The starting design is a 121-residue nanobody (VHH) that sits mainly against loops of its target, a DUF2750 domain-containing protein from Microbacteriaceae.

Target sequence: MKSLKIDLEVEDPNEPPAIDVHYEWTQFALWMSGKYGYGNLDGHEIGLSAELVQDLCEWGDRADAVFPADDPASFELSDGFLQEGYELAQRVRAELPAEWVVTAWNPVLGSNVELSLES

Starting nanobody sequence: QVQLVETGGGLVQPGGSLRLSCTASGFTFSNYAMHWVRQAPGKGLEWLSSINYDGSTTSYADSVKGRFTISRDNAKNTLYLQMNSLQPDDTAVYFCARLMFDGGRAILDYWGQGTQVTVSS

Here is the predicted structure of the unmutated complex.
Amino acid sequence: MKSLKIDLEVEDPNEPPAIDVHYEWTQFALWMSGKYGYGNLDGHEIGLSAELVQDLCEWGDRADAVFPADDPASFELSDGFLQEGYELAQRVRAELPAEWVVTAWNPVLGSNVELSLES
Amino acid sequence: QVQLVETGGGLVQPGGSLRLSCTASGFTFSNYAMHWVRQAPGKGLEWLSSINYDGSTTSYADSVKGRFTISRDNAKNTLYLQMNSLQPDDTAVYFCARLMFDGGRAILDYWGQGTQVTVSS
């Protein structure tokens, strides 16, 4: 079971709360920063639905299962996997209040982007 | 500013042991998986071992499995590599590294200056 880690001593009250949806080996998919602190989260603590938290965890677990920890530099995440991550990030954006900034890698654009609540 | 500093290298005889340390600063060490890599003279990088954020999952290259042990102490922001049964082919500069995905590609986004290990009779 992955552990939740939040570093509440590194708050920035002048920054909006932010979530980056991002895969890393054996980590939860959500990376919080800004006003409410910094941390790697599964999503329960910020009020995401249990279904979305489950889907985020399963997404990360699929990549973990094939991650070559003895040769990580040879590994490349597929465009399909990255597209799934982007679609999960759209669901994260839809479930979080407007004050949150939500970002994720857009594999069509080849860059990290901020997701809009209604576009 | 992110820093990784490796120490503990040196000259040892074949069959000897060394313990490498890597002290991290400038990031929340306990949030990240960490890796050991080495580079022998005139060779490319060789990935040796990986450890996840809390140490519950470890992995080793076949060339070091059974001889090397990766561990971490998150309270001290330190990564370790215990190296036993060292052989001349283990001679290399050893680096600790953090990896991240840039889109779909795994890259070393931070690594240290390295520490030299020399195994010679």

All structures and binding outcomes described here are computed rather than measured. Numbering runs sequentially along each chain, not by an antibody scheme, and residues belong to the binder unless marked as the target's.

In CDR1, Asn31 makes a backbone hydrogen bond to target Gln27, and Tyr32 rests on target Trp31. Ala33 joins Ser50 and Thr57 of CDR2 around target Trp25, while Asn52, Tyr53 and Ser59 meet target Thr26, Lys2 and Ala69, respectively. Framework Trp47 covers target Asp70 and Pro72. In CDR3, Leu99 also touches that proline, Phe101 lies among target Tyr23, Glu24, Phe67, Phe75 and Leu77, and Gly104 forms a main-chain hydrogen bond with target Leu77. Each design is built on and compared with the template, the best design so far.

Design 1. If Gly103→Ser and Arg105→Phe are applied, predicted binding falls sharply. In the template, Gly103 grazes target Leu77, Leu82 and Trp105, and Arg105 grazes target Phe75 and Glu76. The mutant cannot be placed reliably, and such light contacts do not explain why.

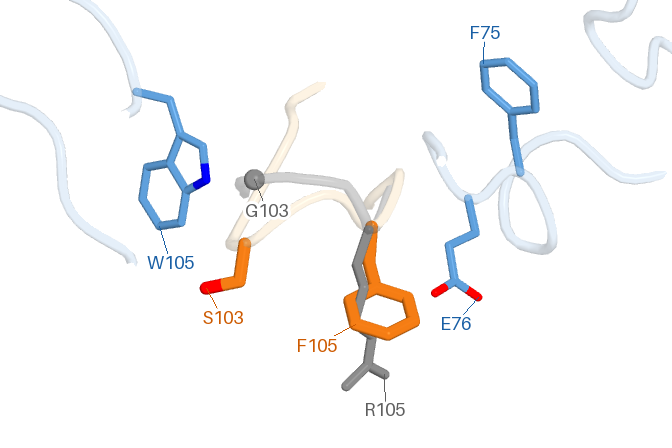
Gly103→Ser and Arg105→Phe near target Phe75, Glu76 and Trp105, with old side chains gray, new ones orange and target residues blue. Here and below, any dashes link polar atoms that lie close in one sampled model; a bond that most other predictions lack is treated as absent in the text.

Design 2 introduces Ser59→Arg and Ala106→Ile, and the predicted outcome is a large decline. Ser59 lies against target Ala69, and Ala106 skims target Pro72 and Phe75. No dependable binding mode emerges after mutation, so one or both sites may lack room for the larger side chain.

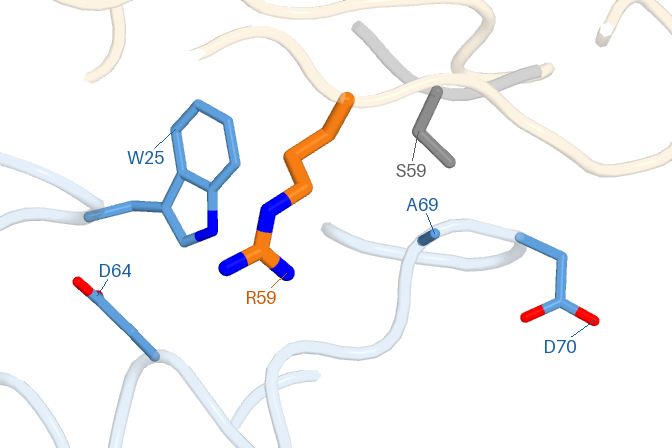
Ser59→Arg with target Trp25, Asp64, Ala69 and Asp70.

Design 3 (Ser30→Tyr, Ser59→Thr, Asp102→Tyr, Arg105→Lys) improves on the template in predicted affinity. Tyr30 reaches target Lys5 and Asp7, where serine had no lasting contact. Thr59, larger by a methyl group, keeps target Ala69 and adds target Trp25. Lys105 turns a marginal contact into a salt bridge with target Glu76, while position 102 still only brushes target Trp105. Any of the new contacts could contribute, and all four mutations enter the template.

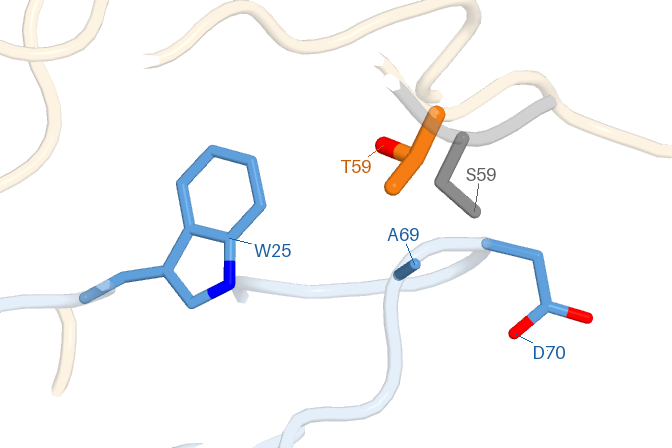
Ser59→Thr with target Trp25, Ala69 and Asp70.

Design 4. After Tyr30→Ser, Ala33→Gly, Asp54→Asn and Thr57→Ile, modelled affinity is reduced. Ser30 retains only a trace of the contact with target Lys5, and Gly33 lacks the methyl that met target Trp25. Ile57 stays on that tryptophan, and position 54 remains unengaged. Lost packing in CDR1 is the likeliest cause.

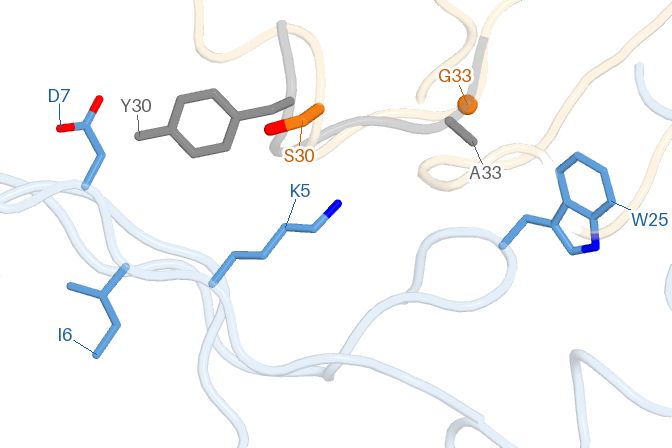
Tyr30→Ser and Ala33→Gly with target Lys5, Ile6, Asp7 and Trp25.

Design 5. If Tyr30→Arg, Tyr32→Thr, Ile51→Arg and Thr57→Leu are applied, binding is expected to drop steeply. Arg30 forms a salt bridge with target Asp7 and Leu57 adds target Thr26, but the tyrosine contacts with target Lys5 and Trp31 disappear. Position 51 hardly meets the target and usually faces a nanobody's core, where a charge could be costly.

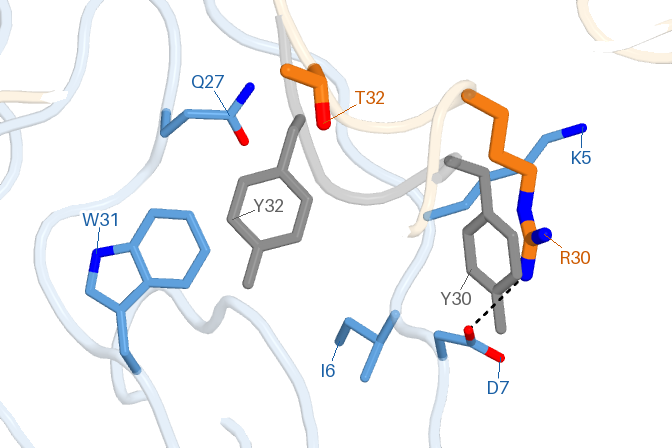
Tyr30→Arg and Tyr32→Thr with target Lys5, Asp7, Gln27 and Trp31.

Design 6 makes the changes Asn31→Arg and Phe101→Tyr, and computed binding declines greatly. The template's Asn31 bonds to target Gln27, and its Phe101 occupies the largely aromatic pocket at target Tyr23, Phe67 and Phe75. The mutant has no reliable placement. Burying a hydroxyl may be unfavorable, as may an arginine near target Lys5.

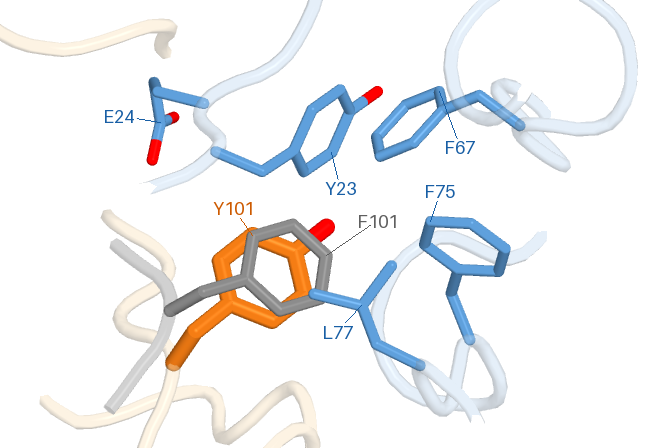
Phe101→Tyr with target Tyr23, Glu24, Phe67, Phe75 and Leu77.

Design 7 (His35→Tyr, Gly103→Pro) shows a gain in predicted affinity over the template. Where histidine had no stable contact, the longer Tyr35 lies against target Ala69 and Pro72 and hydrogen-bonds to the alanine's backbone. Pro103 sets its ring against target Trp105, which glycine only grazed, and may stiffen CDR3. Elsewhere, Asn31 gains a hydrogen bond to target Lys5, while Tyr32 leaves target Trp31 and Thr59 leaves target Trp25. Both mutations are carried forward, their shares of the gain unresolved.

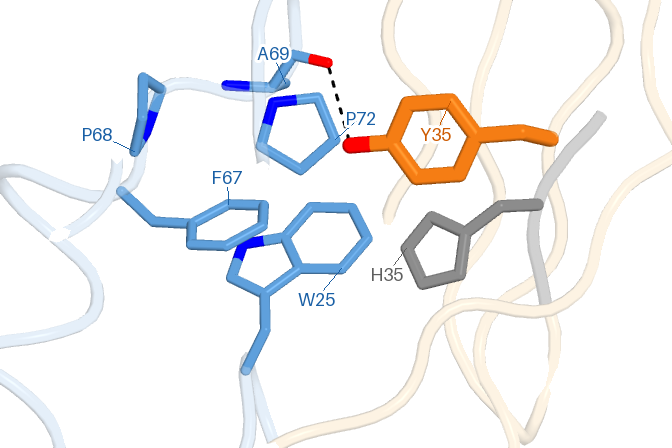
His35→Tyr with target Trp25, Phe67, Ala69 and Pro72.

Design 8. After Tyr35→His, Asp54→Asn, Thr57→Lys and Pro103→Gly, predicted affinity is lower. The reversions give up the hold on target Ala69, Pro72 and Trp105 from these positions. Asn54 also loses the hydrogen bond that Asp54 now makes to target Ser3, and Lys57 keeps target Trp25 but not Thr26. The decline may sum several losses.

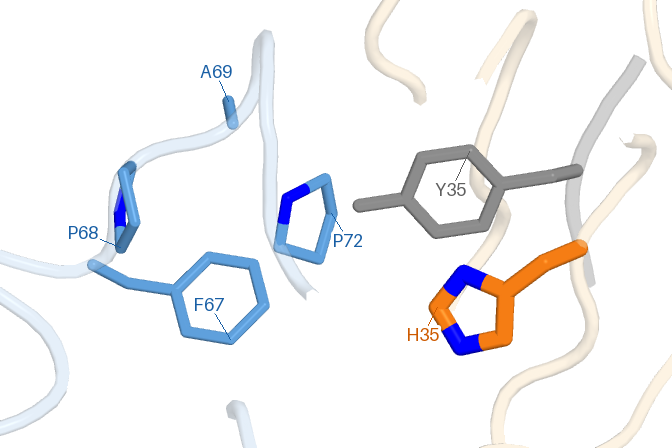
Tyr35→His with target Phe67, Pro68, Ala69 and Pro72.

Design 9. If Tyr35→His, Thr57→Tyr, Thr59→Ser and Pro103→Gly are applied, modelled binding goes down. His35 touches target Pro72 but lacks tyrosine's hydrogen bond, and Gly103 loosens the contact with target Trp105. Tyr57 spans target Trp25 and Ala69, and Ser59 stays on the latter, apparently without making up the difference.

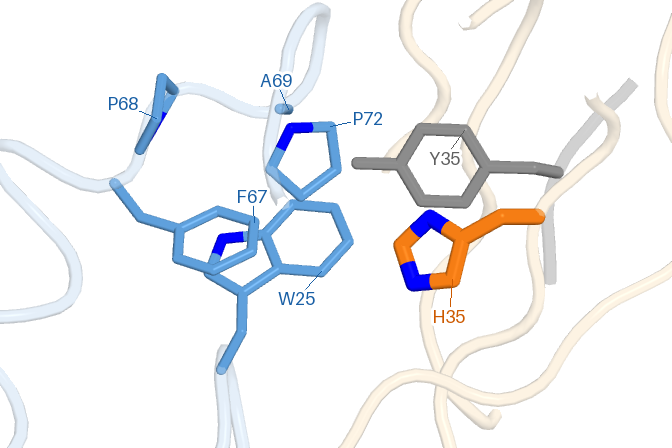
Tyr35→His with target Trp25, Phe67, Ala69 and Pro72.

Design 10 introduces Gly104→Arg and Ala106→Trp, and the result is a large predicted decline. In the template, Gly104 pairs with the backbone of target Leu77, and Ala106 now fits against target Pro72 and Phe75. The mutant complex is too uncertain to interpret, but bulky replacements could prevent this close approach.

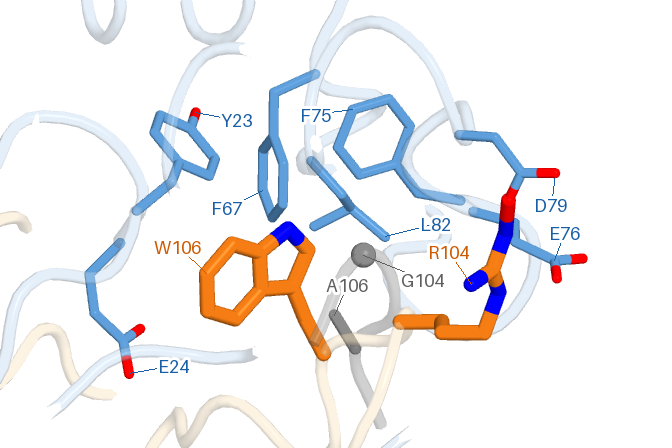
Gly104→Arg and Ala106→Trp with target Tyr23, Phe67, Phe75, Asp79 and Leu82.

Design 11 (Ala33→Phe, Ala106→Leu) falls far below the template in computed affinity. Both alanines already touch the target, Ala33 at target Trp25 and Ala106 at target Pro72 and Phe75. No convincing complex is found with the larger residues, suggesting crowding at either or both sites.

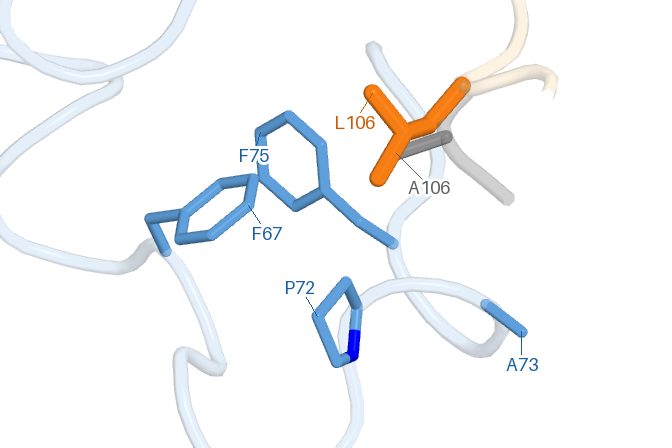
Ala106→Leu with target Phe67, Pro72, Ala73 and Phe75.

Design 12. After Tyr32→His and Ser56→Gly, predicted affinity is improved. Neither position makes a persistent target contact before or after mutation, so the contacts do not explain the gain. An effect on loop conformation is possible. Both mutations join the template.

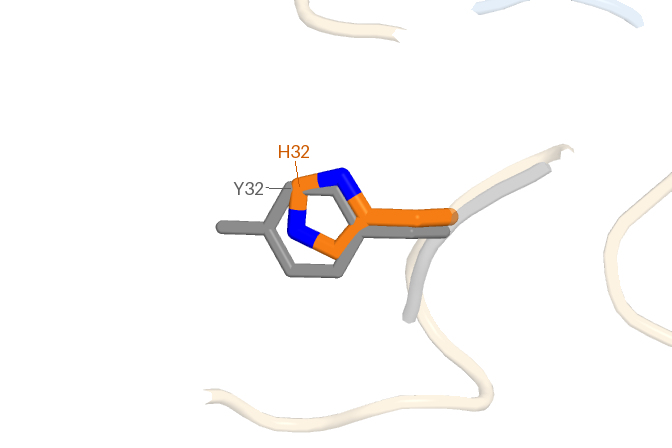
Tyr32→His, with no target residue near enough to be drawn.

Design 13. If Asn31→Tyr, Tyr53→Gln, Pro103→Trp and Lys105→Leu are applied, predicted binding drops sharply. Tyr31 loses asparagine's hydrogen bonds to target Lys5 and Gln27. Gln53 bonds to target Gln27 but gives up tyrosine's contacts with target Ser3 and Lys5. Trp103 extends to target Asn112 and Leu105 meets target Glu76, yet this seems not to offset a weaker grip on the target's N-terminal segment.

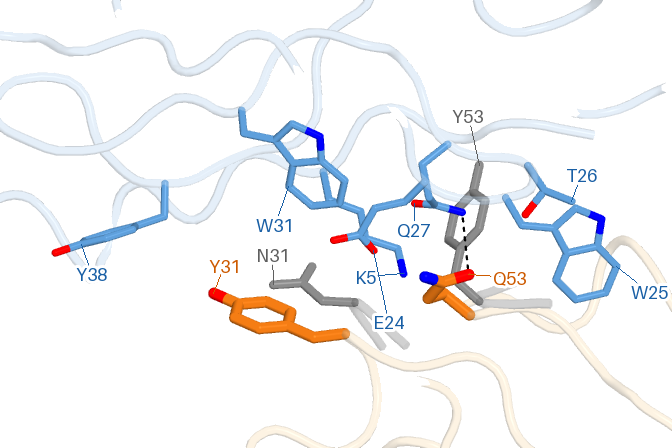
Asn31→Tyr and Tyr53→Gln with target Lys5, Glu24, Gln27 and Tyr38.

Design 14 makes the changes Phe101→Met and Gly104→Ser, and the modelled outcome is a decline. Met101 remains in the pocket, gaining target Leu77 but losing target Trp25 and Phe67. Ser104 preserves the main-chain bond to target Leu77 and adds packing there. A flexible chain may suit the aromatic pocket less than a ring does, or serine may strain the loop.

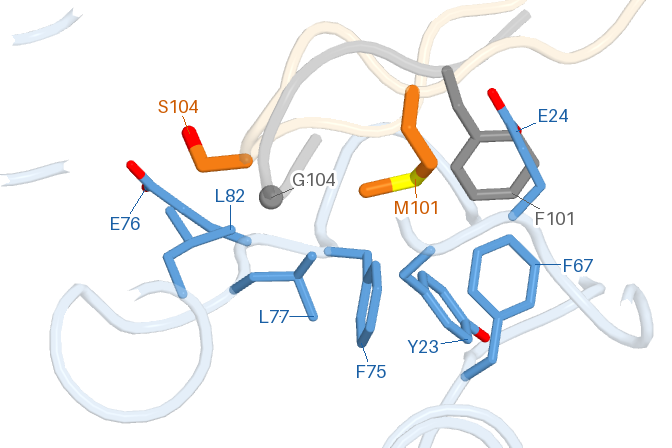
Phe101→Met and Gly104→Ser with target Tyr23, Phe67, Phe75 and Leu77.

Design 15 (Asn31→Asp, Gly104→Lys) declines from the template in predicted affinity. Both positions keep their backbone hydrogen bonds and gain salt bridges, Asp31 with target Lys5 and Lys104 with target Asp79. However, Leu99, Phe101 and Ala106 lose target Pro72, Trp25 and Phe75, respectively. Charge pairs carry a desolvation cost and may not repay the disturbed hydrophobic packing.

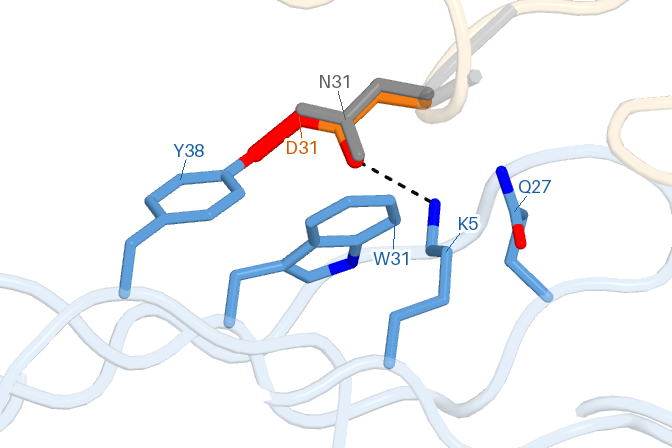
Asn31→Asp with target Lys5, Gln27, Trp31 and Tyr38.

Design 16. After Tyr30→Lys, Tyr53→Ser, Leu99→Tyr and Lys105→Met, expected affinity is greatly reduced. In the template, both tyrosines lie against target Lys5, Leu99 meets target Phe67 and Pro72, and Lys105 now only skims target Phe75 and Glu76. The mutant's position is unresolved. Lost ring contacts, repulsion between lysines and crowding at position 99 are all plausible causes.

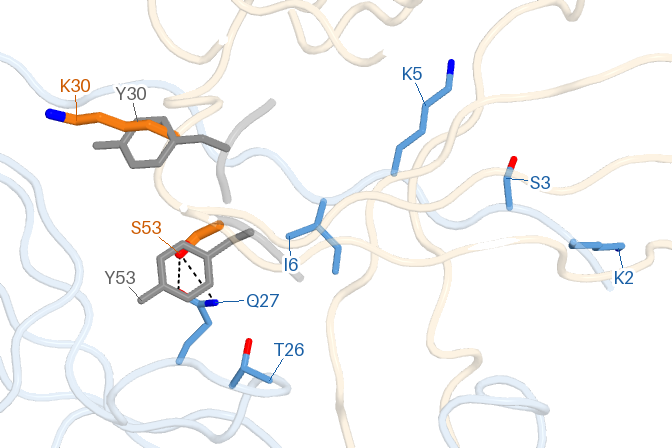
Tyr30→Lys and Tyr53→Ser with target Lys2, Ser3, Lys5 and Gln27.

Design 17. If Tyr30→Ser, Asn52→Gly, Phe101→Ile and Lys105→Arg are applied, computed binding falls steeply. Ser30 releases target Lys5, and Gly52 gives up close contact with target Trp25 and a hydrogen bond to target Thr26. Position 105 stays peripheral. Ile101 keeps phenylalanine's neighbors, though perhaps with a poorer fit, so the clearest losses are at positions 30 and 52.

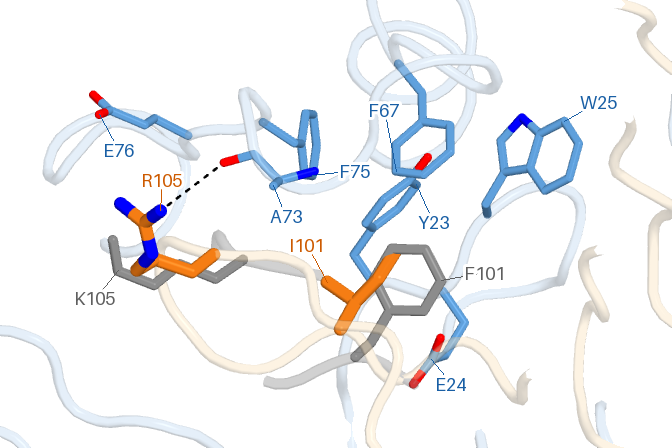
Phe101→Ile and Lys105→Arg with target Tyr23, Trp25, Phe67, Phe75 and Glu76.

Design 18 introduces Tyr30→Asp, Asn31→Tyr, Ile51→Met and Ala106→Leu, and predicted binding declines greatly. Ile51 scarcely meets the target, but the other mutations alter contacts with target Lys5, Gln27, Pro72 and Phe75. No trustworthy arrangement results, possibly because separate patches are disturbed at once.

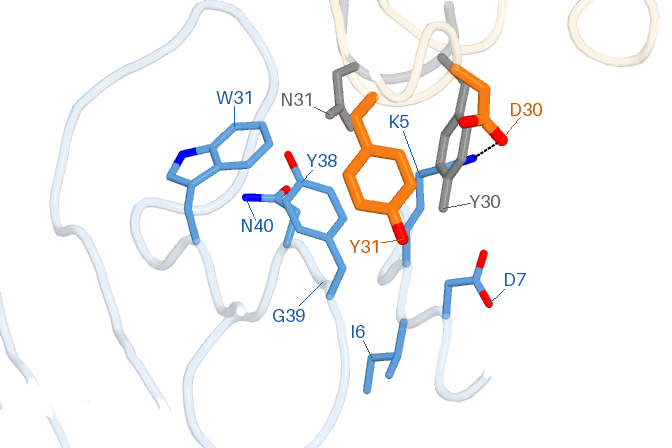
Tyr30→Asp and Asn31→Tyr with target Lys5, Asp7, Trp31 and Tyr38.

Design 19 (Tyr30→Ser, Pro103→Gly) is below the template in predicted affinity. Ser30 keeps the backbone hydrogen bond to target Lys5 but not the packing, and Gly103 only brushes target Trp105. Neighboring CDR3 contacts also shift. This suggests that at least one of the two rings contributes to the fit.

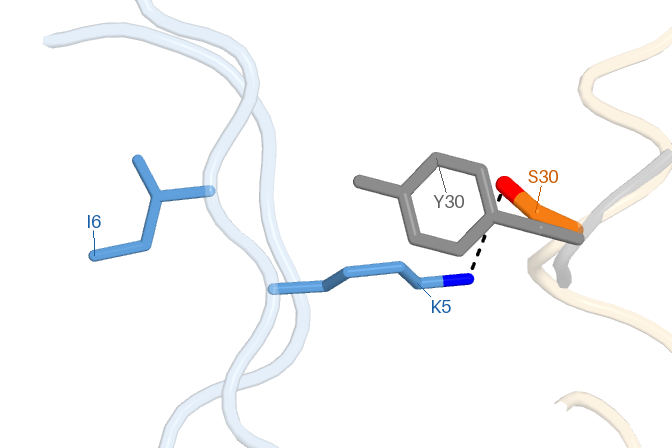
Tyr30→Ser with target Lys5 and Ile6.

The best design overall is design 12, which has a confidently modelled interface and is predicted to bind far better than the start. It carries Ser30→Tyr, Tyr32→His, His35→Tyr, Ser56→Gly, Ser59→Thr, Asp102→Tyr, Gly103→Pro and Arg105→Lys.

Final sequence: QVQLVETGGGLVQPGGSLRLSCTASGFTFYNHAMYWVRQAPGKGLEWLSSINYDGGTTTYADSVKGRFTISRDNAKNTLYLQMNSLQPDDTAVYFCARLMFYPGKAILDYWGQGTQVTVSS

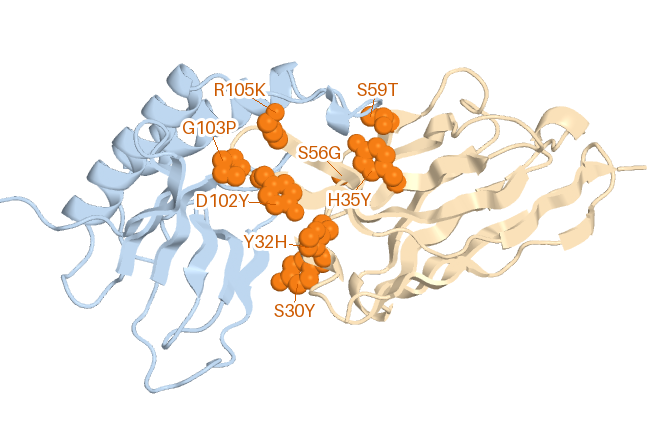
The final complex, with the target pale blue, the binder pale orange and side chains that differ from the start as orange spheres.

Because no mutation is tested alone, preferences at single positions are inferences. The predictions favor a hydrophobic center, with Phe101 among target Tyr23, Trp25, Phe67 and Phe75, and with Leu99, a small Ala106 and Leu108 around target Pro72. Beside it, they favor Tyr35 reaching the backbone of target Ala69, Pro103 against target Trp105, and glycine at 104 along target Leu77. Target Trp25 and Thr26 appear well served by compact Ala33, Asn52 and Thr57. The target's N-terminal Ser3 and Lys5 are best met by rings and hydrogen-bonding groups, here Tyr30, Asn31, Tyr53 and Asp54.

The predictions disfavor designs that enlarge positions 104 or 106, replace Phe101 or Ala33, or remove the rings at 30, 35, 53 and 103. They also argue against accepting a new salt bridge or a bulkier side chain at the expense of existing packing and hydrogen bonds.